User: The target is the viral A-type inclusion protein from Hymenobacter, possibly a single domain of it.

Target sequence: MLLACQSTPEQSPTGGPAPENTRAAVLQHHDALMARLNGLVQEQLRSKGQLKTLARDTAPEALRRPEARRLRRLLGGLRAAEEAMMTWMHQYQEPDTARLTAHQYEDFWATEAEELRALDRLMSQALDSARTVR

Starting nanobody, numbered sequentially along the chain: QVQLVESGGGLVQPGGSLRLSCAASGRTFRLWIINWVRQPPGKGLEWVSGIDPGGSFTTYADSVEGRFTIIRDNDKKMVYLQMTSLKTEDTAVYYCAKGAAFFNVEVLDYEGQGTQVTVSS

Folding the sequences together gives this model.
């Protein structure tokens, strides 16, 4: 293994990683997203309940079908956001600093930061879509 | 940073079949909902189909339901649109787009040049 120069610093005076791309920032961002996970679950439960109510409606299917389709698409987005968060958690491994150069270590955290920004957009858009139908 | 490149378009007769491909780059591909949208000549964008990150939930516009099938392969970073029973109304430039929702073209990210499908006798 080539030299691992040091642990990733939180800040560097020059040329260091951007503040949002450090280990500490990535883990803090992840924790913030995890705090919103209950909202995704609650909106999923609400959407499933609305589908059950619609299924008990005696109106013709042609009148019920557009609303059912809208709810299933909304539920699909909410599930996608939850699954993405769970996947990140299950695949996360702390990098082995004995095996990485300083640049590889910085690249690892920059990549994780990019992934969490994508998750943030996914989660926020799903919750915003659910909010507009309340 | 996911980039999507479309291919597989062409000229086909009504009733024919065609498979479009969407090649992705970037490690966040597996996190996104992928949609196909199209732009018919002289018209705005129209949503066609979407598939969730795991591939287990698919949905289609009414105009293509039963004729088109969306498939994804996360290992190969590919999404496909298998089109059958093509009609002249399916003539359009087709784009694949990533997003956090199905069907809402206003929030979808697409950067590719698209692929032209022309259905003509």
């Amino acid at each position: 293994m080539l030299l691992a120069c040091q642990s990733t610093p939180e800040q560097s005076p020059t040329g260091g990683p951007a503040p949002e791309n450090t280990r500490a920032a990535v883990l803090q961002h992840h924790d913030a997203l995890m705090a919103r996970l209950n909202g995704l679950v609650q909106e999923q439960l609400r959407s499933k309940g609305q589908l059950k109510t619609l299924a008990r409606d005696t109106a013709p299917e042609a009148l019920r079908r557009p609303e059912a389709r809208r709810l299933r698409r909304l539920l699909g987005g909410l599930r996608a956001a939850e699954e993405a968060m769970m996947t990140w958690m299950h695949q996360y491994q702390e990098p082995d600093t004995a095996r990485l150069t300083a640049h590889q270590y910085e690249d690892f955290w920059a990549t994780e930061a990019e992934e969490l920004r994508a998750l943030d957009r996914l989660m926020s858009q799903a919750l915003d879509s659910a909010r507009t139908v309340r | 940073q996911v980039q999507l490149v479309e291919s597989g378009g062409g000229l086909v007769q009504p009733g024919g079949s065609l498979r479009l491909s969407c090649a992705a780059s970037g490690r966040t591909f597996r996190l996104w909902i992928i949609n196909w949208v199209r732009q018919p000549p002289g018209k705005g964008l129209e949503w066609v189909s979407g598939i969730d990150p795991g591939g287990s939930f698919t949905t289609y516009a009414d105009s293509v339901e039963g004729r088109f099938t969306i498939i994804r392969d996360n290992d190969k970073k590919m999404v496909y649109l298998q089109m059958t029973s093509l009609k002249t109304e399916d003539t359009a430039v087709y784009y694949c787009a990533k997003g956090a929702a199905f069907f809402n073209v206003e929030v979808l990210d697409y950067e590719g040049q698209g692929t032209q499908v022309t259905v003509s006798s």

All structures and binding changes here are computed predictions, not measurements.

True or false: relative to the starting template, T59I is predicted to favor binding.

Advisor: False; it is predicted to disfavor binding, so the template stays. The binder's Thr59 hydrogen-bonds to the target's Arg73. Isoleucine lacks the hydroxyl, which may explain the loss, but this candidate cannot be placed reliably on the target.

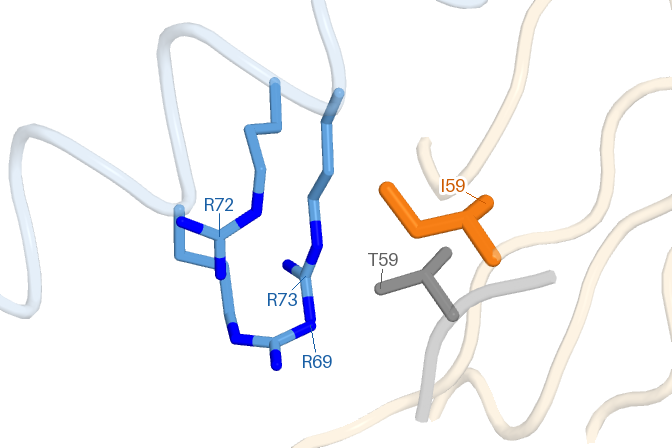
T59I, with the old side chain in gray, the new one in orange, and target residues Arg69, Arg72 and Arg73 in blue. In every panel, a dashed line is a polar contact in that particular model; a bond that most other predictions lack is treated as absent in the text.

User: Does P53N disrupt the binder's association with the target?

Advisor: No, predicted association is strongly promoted, and this candidate becomes the template. The binder's Pro53 rests against the target's Ala80. Asn53 keeps that contact and adds a hydrogen bond to the Ala80 backbone. Proline cannot donate such a bond, making it a plausible source of the gain.

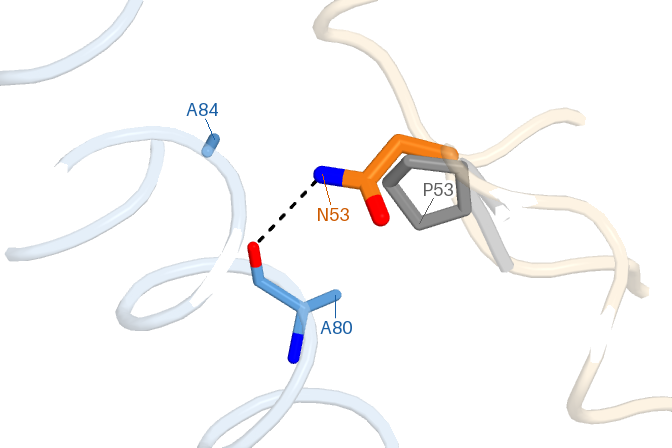
P53N with target residues Ala80 and Ala84.

User: Is A100Y predicted to improve on the template?

Advisor: No, it is a large step backward and is dropped. The binder's Ala100 nestles against the target's Leu122 and Gln125, its backbone hydrogen-bonding to the latter. Tyrosine may be too bulky to preserve this arrangement, though the candidate's placement is too uncertain to show that.

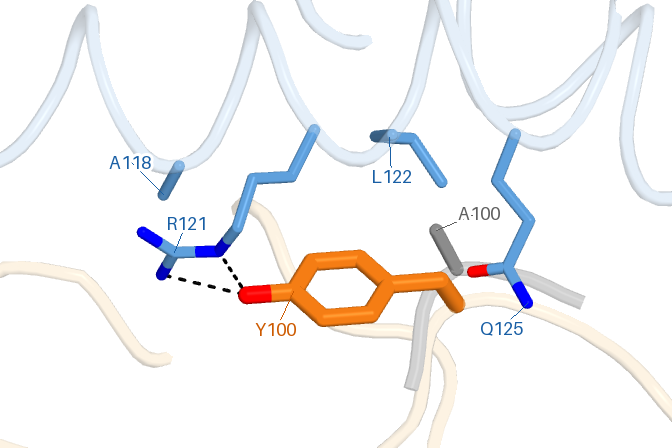
A100Y with target residues Ala118, Arg121, Leu122 and Gln125.

User: True or false: I33N, D52N and N53S together would favor binding.

Advisor: False; predicted binding is far weaker, and the template stands. The binder's Ile33 and Asn53 both touch the target's Ala80, while its Asp52 lies near the target's similarly charged Glu83. The mutations remove that charge, but also make a hydrophobic contact polar and shorten a hydrogen-bonding side chain. No dependable complex emerges, and their effects cannot be separated.

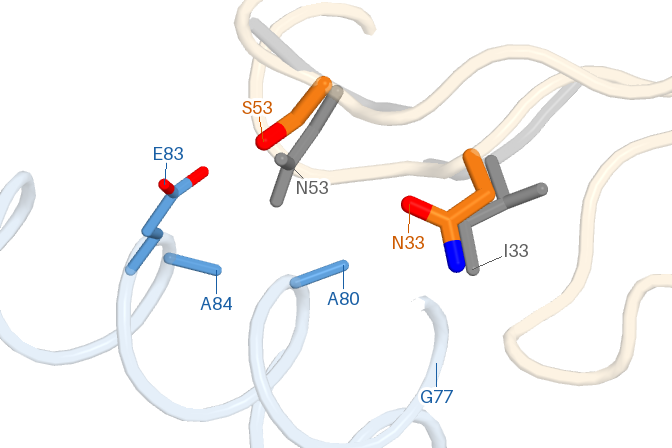
I33N and N53S with target residues Gly77, Ala80, Glu83 and Ala84.

User: Does S56V disrupt association?

Advisor: No, modelled association is essentially unaffected. Neither serine nor valine at binder position 56 keeps a consistent contact with the target, which probably explains the indifference. The template retains Ser56.

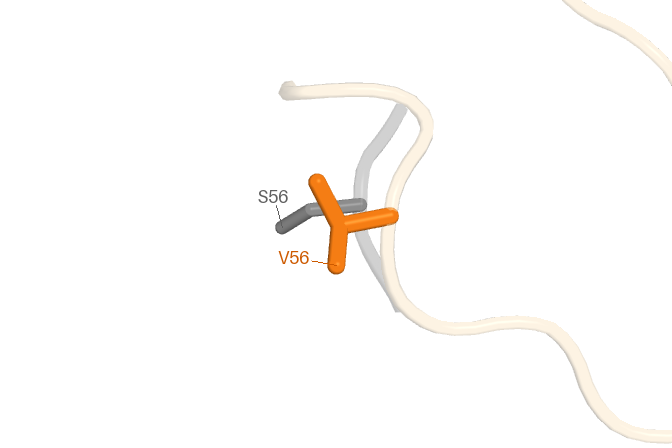
S56V, with no target residue near enough to be drawn.

User: Is the T28I candidate expected to be an improvement?

Advisor: No, it is a major setback, so Thr28 stays. This binder threonine lies against the target's Glu114, Glu115 and Ala118, whereas isoleucine touches only Glu115. The binder's Arg30 also loses its salt bridge to Glu115. Binder Arg27 gains bridges to target Glu112 and Glu115, and binder Leu31 meets target Ala84, but these apparently do not compensate. Threonine's compact, polar shape may suit this acidic patch better.

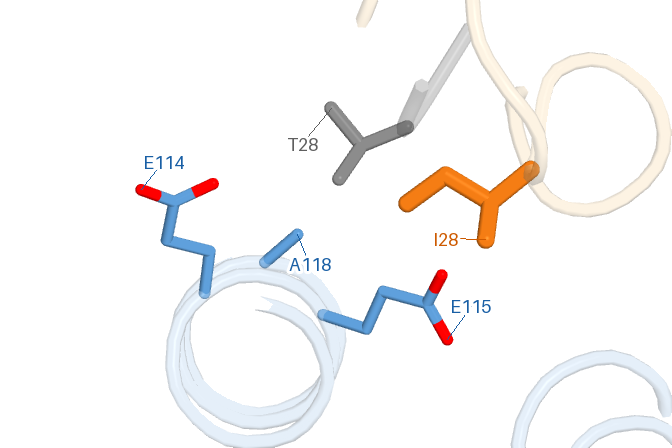
T28I with target residues Glu114, Glu115 and Ala118.

User: True or false: W32Y would favor binding relative to the template.

Advisor: False; it is predicted to weaken binding and is not kept. The binder's Trp32 spreads across the target's Ala118, Arg121 and Leu122. Tyrosine hydrogen-bonds to Arg121 but packs only against Leu122. The lost packing may outweigh both that bond and a new salt bridge from binder Arg27 to target Glu115, at least in this template.

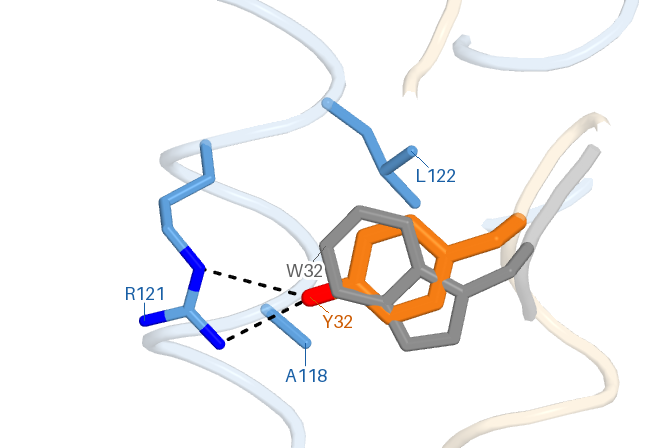
W32Y with target residues Ala118, Arg121 and Leu122.

User: Does I33V disrupt the association?

Advisor: No, predicted association is promoted, and Val33 joins Asn53 in the template. The binder's Ile33 presses on the target's Ala80, while the shorter valine only grazes Ala80 and Leu122. The backbones of binder Lys98 and Val107 gain hydrogen bonds to target Gln125, and binder Ala100 shifts its packing from target Leu122 and Gln125 to Gly77. Trimming the side chain seems to let the neighboring loop settle differently.

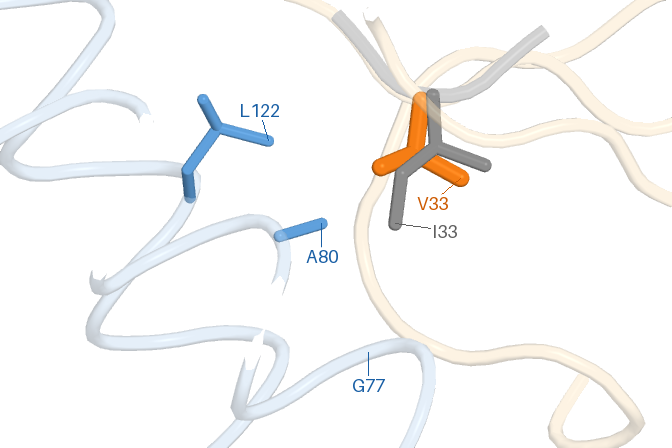
I33V with target residues Gly77, Ala80 and Leu122.

User: Is N53P predicted to improve on this template?

Advisor: No, it is a large step backward, and Asn53 remains. Proline still touches the target's Ala80 but gives up the hydrogen bond to its backbone. The binder also loses the Lys98 bond to target Gln125 and the Ala100 contact with target Gly77, despite gains elsewhere. This reversal supports a role for asparagine's amide.

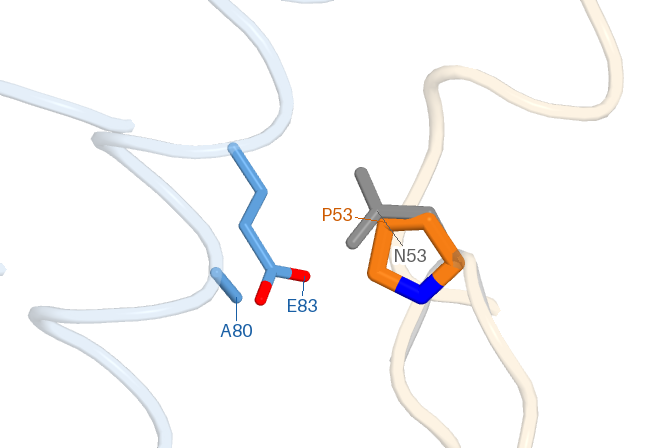
N53P, with the old binder laid onto the new pose, beside target residues Ala80 and Glu83.

User: True or false: with Val33 in the binder, A100Y would favor binding.

Advisor: False; predicted binding falls sharply again, and Ala100 stays. Tyrosine keeps alanine's contacts with the target's Gly77 and Gln125, adds packing against Leu122, Gln125 and Ala126, and hydrogen-bonds to the Leu74 backbone. However, binder Trp32 loses target Leu122, and binder Lys98 and Val107 lose their backbone bonds to target Gln125. The large ring seems to make its contacts at its neighbors' expense.

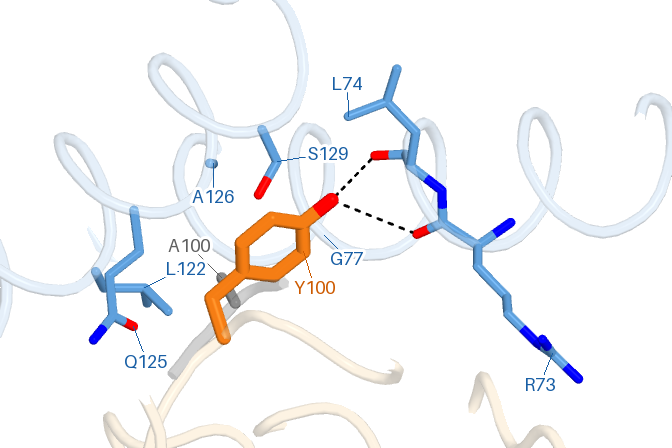
A100Y with target residues Arg73, Leu74, Gly77, Leu122, Gln125, Ala126 and Ser129.

User: Does T28N disrupt association with the target?

Advisor: Yes, modelled association weakens, so the template is unchanged. Of threonine's contacts with target Glu114, Glu115 and Ala118, asparagine keeps only Glu115. Binder Gln1 loses its backbone bond to target Glu114, and binder Trp32 leaves target Ala118 and Arg121. Since isoleucine also falls short, threonine's combination of shape and hydroxyl probably matters more than polarity alone.

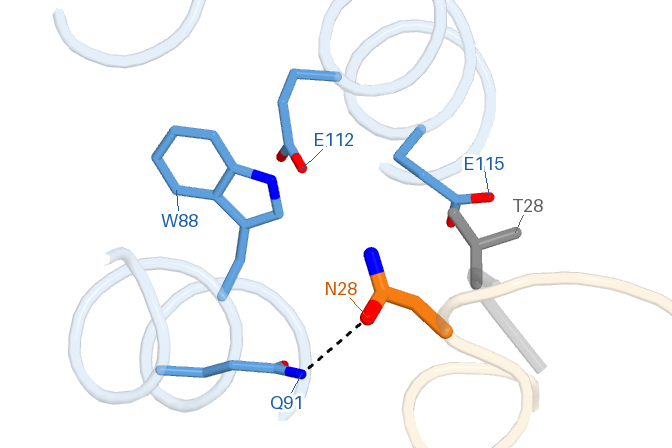
T28N, with the old binder laid onto the new pose, beside target residues Trp88, Gln91, Glu112 and Glu115.

User: Is the candidate combining R27S, W32A and V107I predicted to be an improvement?

Advisor: Yes, it is an improvement, and all three mutations enter the template. Binder Ser27 trades arginine's contacts with target Thr111 and Glu115 for a hydrogen bond to Glu114, while binder Ala32 gives up tryptophan's packing. Binder Ile107 keeps valine's backbone bond to target Gln125, adds another to Arg121, and lies along Gln125, Asp128 and Ser129.

Elsewhere, binder Leu31 gains target Thr87 and Trp88, and binder Asp52 escapes the like charge of target Glu83. The hydrogen bonds from binder Asn53 to target Ala80 and from binder Thr59 to target Arg73 disappear. The interface appears to resettle broadly, and no single mutation can take the credit.

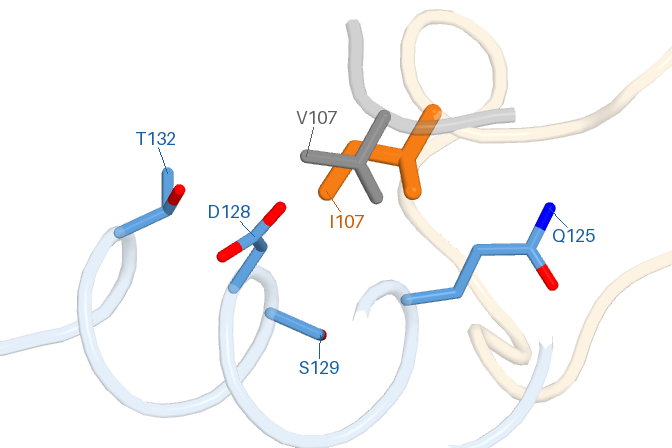
V107I with target residues Gln125, Asp128, Ser129 and Thr132.

User: True or false: R30E, V33Y and L108D together would favor binding.

Advisor: False; they strongly disfavor predicted binding and are discarded. Binder Arg30 hydrogen-bonds to target Gln91 and pairs with Glu115, which glutamate could repel. Binder Val33 now fits against target Ala80 and Leu122, where tyrosine could be crowded, and binder Leu108 only brushes target Gln125. Without a trustworthy placement or separate variants, the cause remains open.

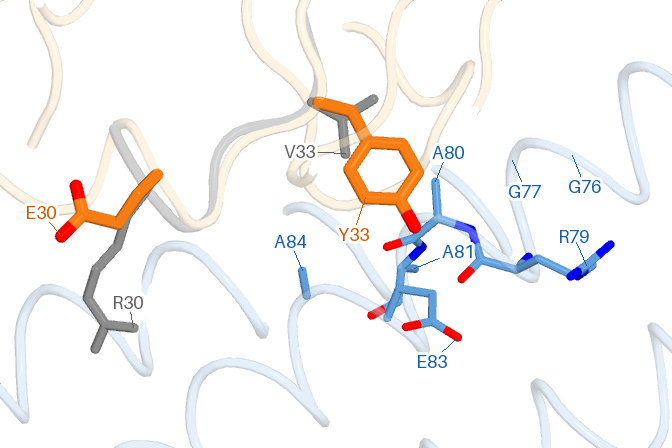
V33Y and R30E, with the variant laid onto the earlier design's pose, beside target residues Gly76, Gly77, Arg79, Ala80, Ala81, Glu83 and Ala84.

User: Does N53P disrupt association in the current template?

Advisor: Yes, predicted association is severely disrupted, so Asn53 is kept. It now touches the target's Ala84 and hydrogen-bonds to Thr87; proline retains only the Ala84 contact. Binder Asp52 again approaches target Glu83, binder Val33 leaves target Ala80, and binder Ile107 loses its bond to target Arg121. Asparagine's hydrogen bonding appears valuable even with a different partner.

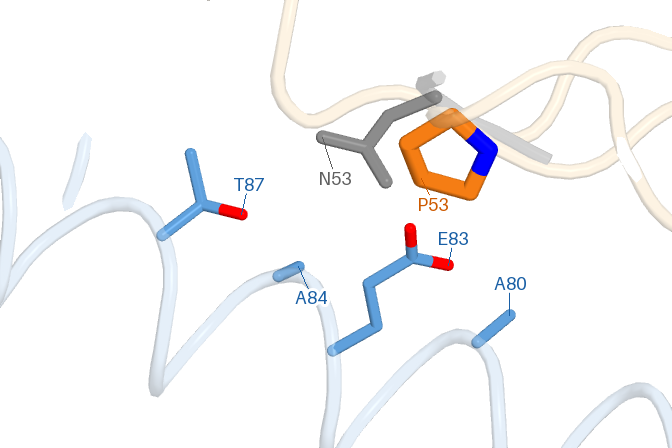
N53P with target residues Ala80, Glu83, Ala84 and Thr87.

User: Are D52W, I107Y and D109T together expected to improve on the template?

Advisor: No, they are a large step backward, and none is kept. In the template, binder Asp52 touches target Ala80, binder Ile107 lies along the helix bearing target Gln125, and binder Asp109 forms a salt bridge to target Arg121 and a hydrogen bond to Gln125. Added aromatic bulk or the lost charge pair could be responsible, but the modelled complex is too uncertain to say.

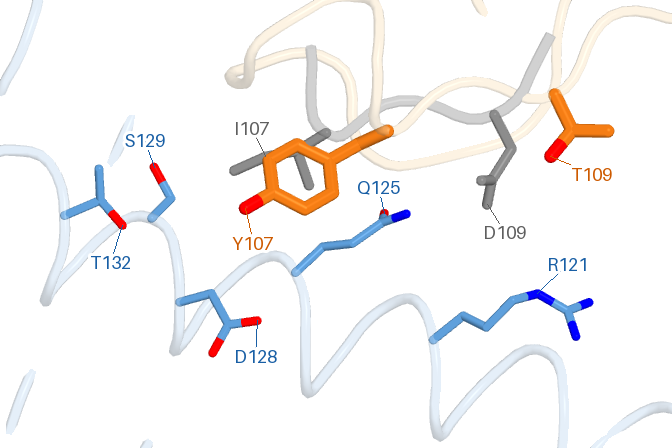
I107Y and D109T with target residues Arg121, Gln125, Asp128, Ser129 and Thr132.

User: True or false: K98Y would favor binding.

Advisor: False; predicted binding is about the same, and Lys98 stays. Tyrosine preserves the binder's backbone bond to the target's Gln125, hydrogen-bonds to the backbone of target Ala118, and leans on Ala118, Arg121 and Leu122. The contacts do not explain why these additions bring no benefit.

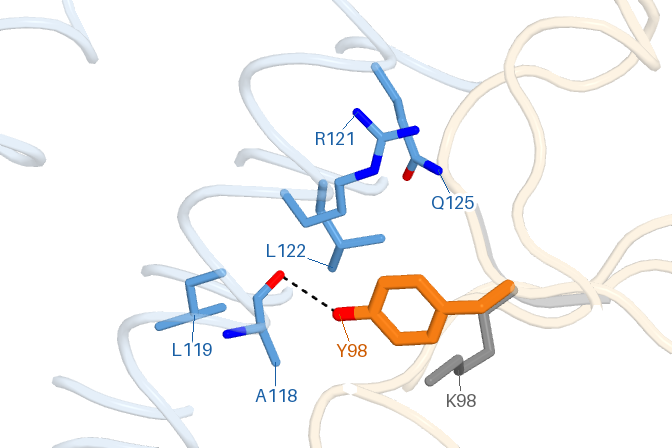
K98Y with target residues Ala118, Leu119, Arg121, Leu122 and Gln125.

User: Does F57Y disrupt association?

Advisor: No, computed association is essentially unaffected, and the template keeps Phe57. Either ring rests on the target's Gly76, where the absence of a side chain exposes the helix backbone. The added hydroxyl finds no steady partner.

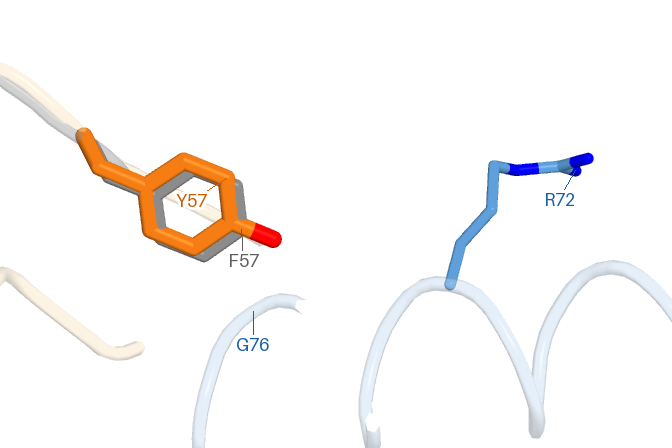
F57Y with target residues Arg72 and Gly76.

User: Is the N104L candidate predicted to be an improvement?

Advisor: No, it is roughly equal and is not carried forward. Binder Asn104 skims the target's Ser129 and Thr132, and leucine packs against them more fully. Binder Ala100 and Phe103 also gain contacts with target Leu122 and Arg70, respectively. Covering small polar residues with a hydrophobic side chain may simply offer little.

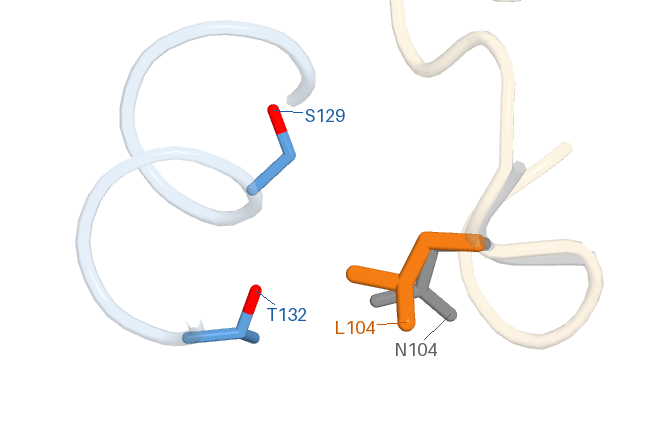
N104L with target residues Ser129 and Thr132.

User: Which candidate is best overall?

Advisor: The template carrying R27S, W32A, I33V, P53N and V107I ranks highest. Its predicted binding is far better than the starting design's, and its interface is modelled with confidence.

Final sequence: QVQLVESGGGLVQPGGSLRLSCAASGSTFRLAVINWVRQPPGKGLEWVSGIDNGGSFTTYADSVEGRFTIIRDNDKKMVYLQMTSLKTEDTAVYYCAKGAAFFNVEILDYEGQGTQVTVSS

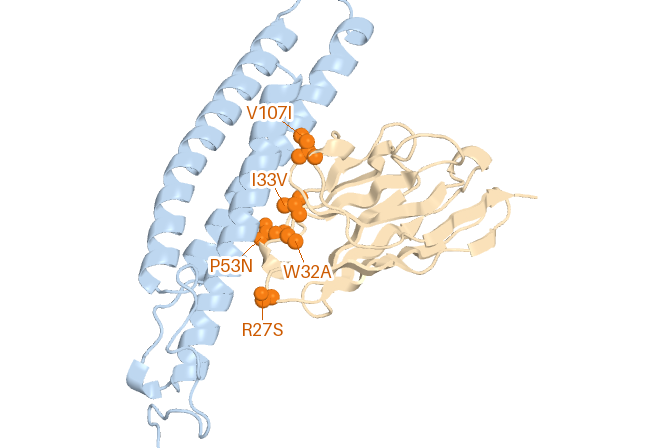
The whole final complex, with the target in pale blue, the binder in pale orange, and side chains that differ from the start as orange spheres.

User: What does this target want from a binder?

Advisor: The predictions favor compact side chains against its alanine- and glycine-bearing helical face, with polar partners around them. The clearest preference is for binder Asn53, which can hydrogen-bond near target Ala80 and Thr87. Binder Thr28 suits the patch at target Glu114 and Glu115, while small residues at binder positions 33 and 100 seem to help a loop's backbone reach target Gln125.

In the final model, binder Leu31, Phe57, Phe102, Phe103 and Ile107 supply hydrophobic packing. Binder Arg30 pairs with target Glu115, binder Asp62 with target Arg69 and Arg73, and binder Asp109 with target Arg121, though no candidate isolates these charges. Likewise, binder Ser27, Ala32 and Ile107 are supported only as a set.

In the binder, the predictions disfavor proline at 53, tyrosine at 100, isoleucine or asparagine at 28 and, in the templates where they appear, isoleucine at 59 and tyrosine at 32. Extra contacts at 98 or 104 bring no clear gain, so the predictions favor preserving the fit of neighboring residues over simply adding contacts.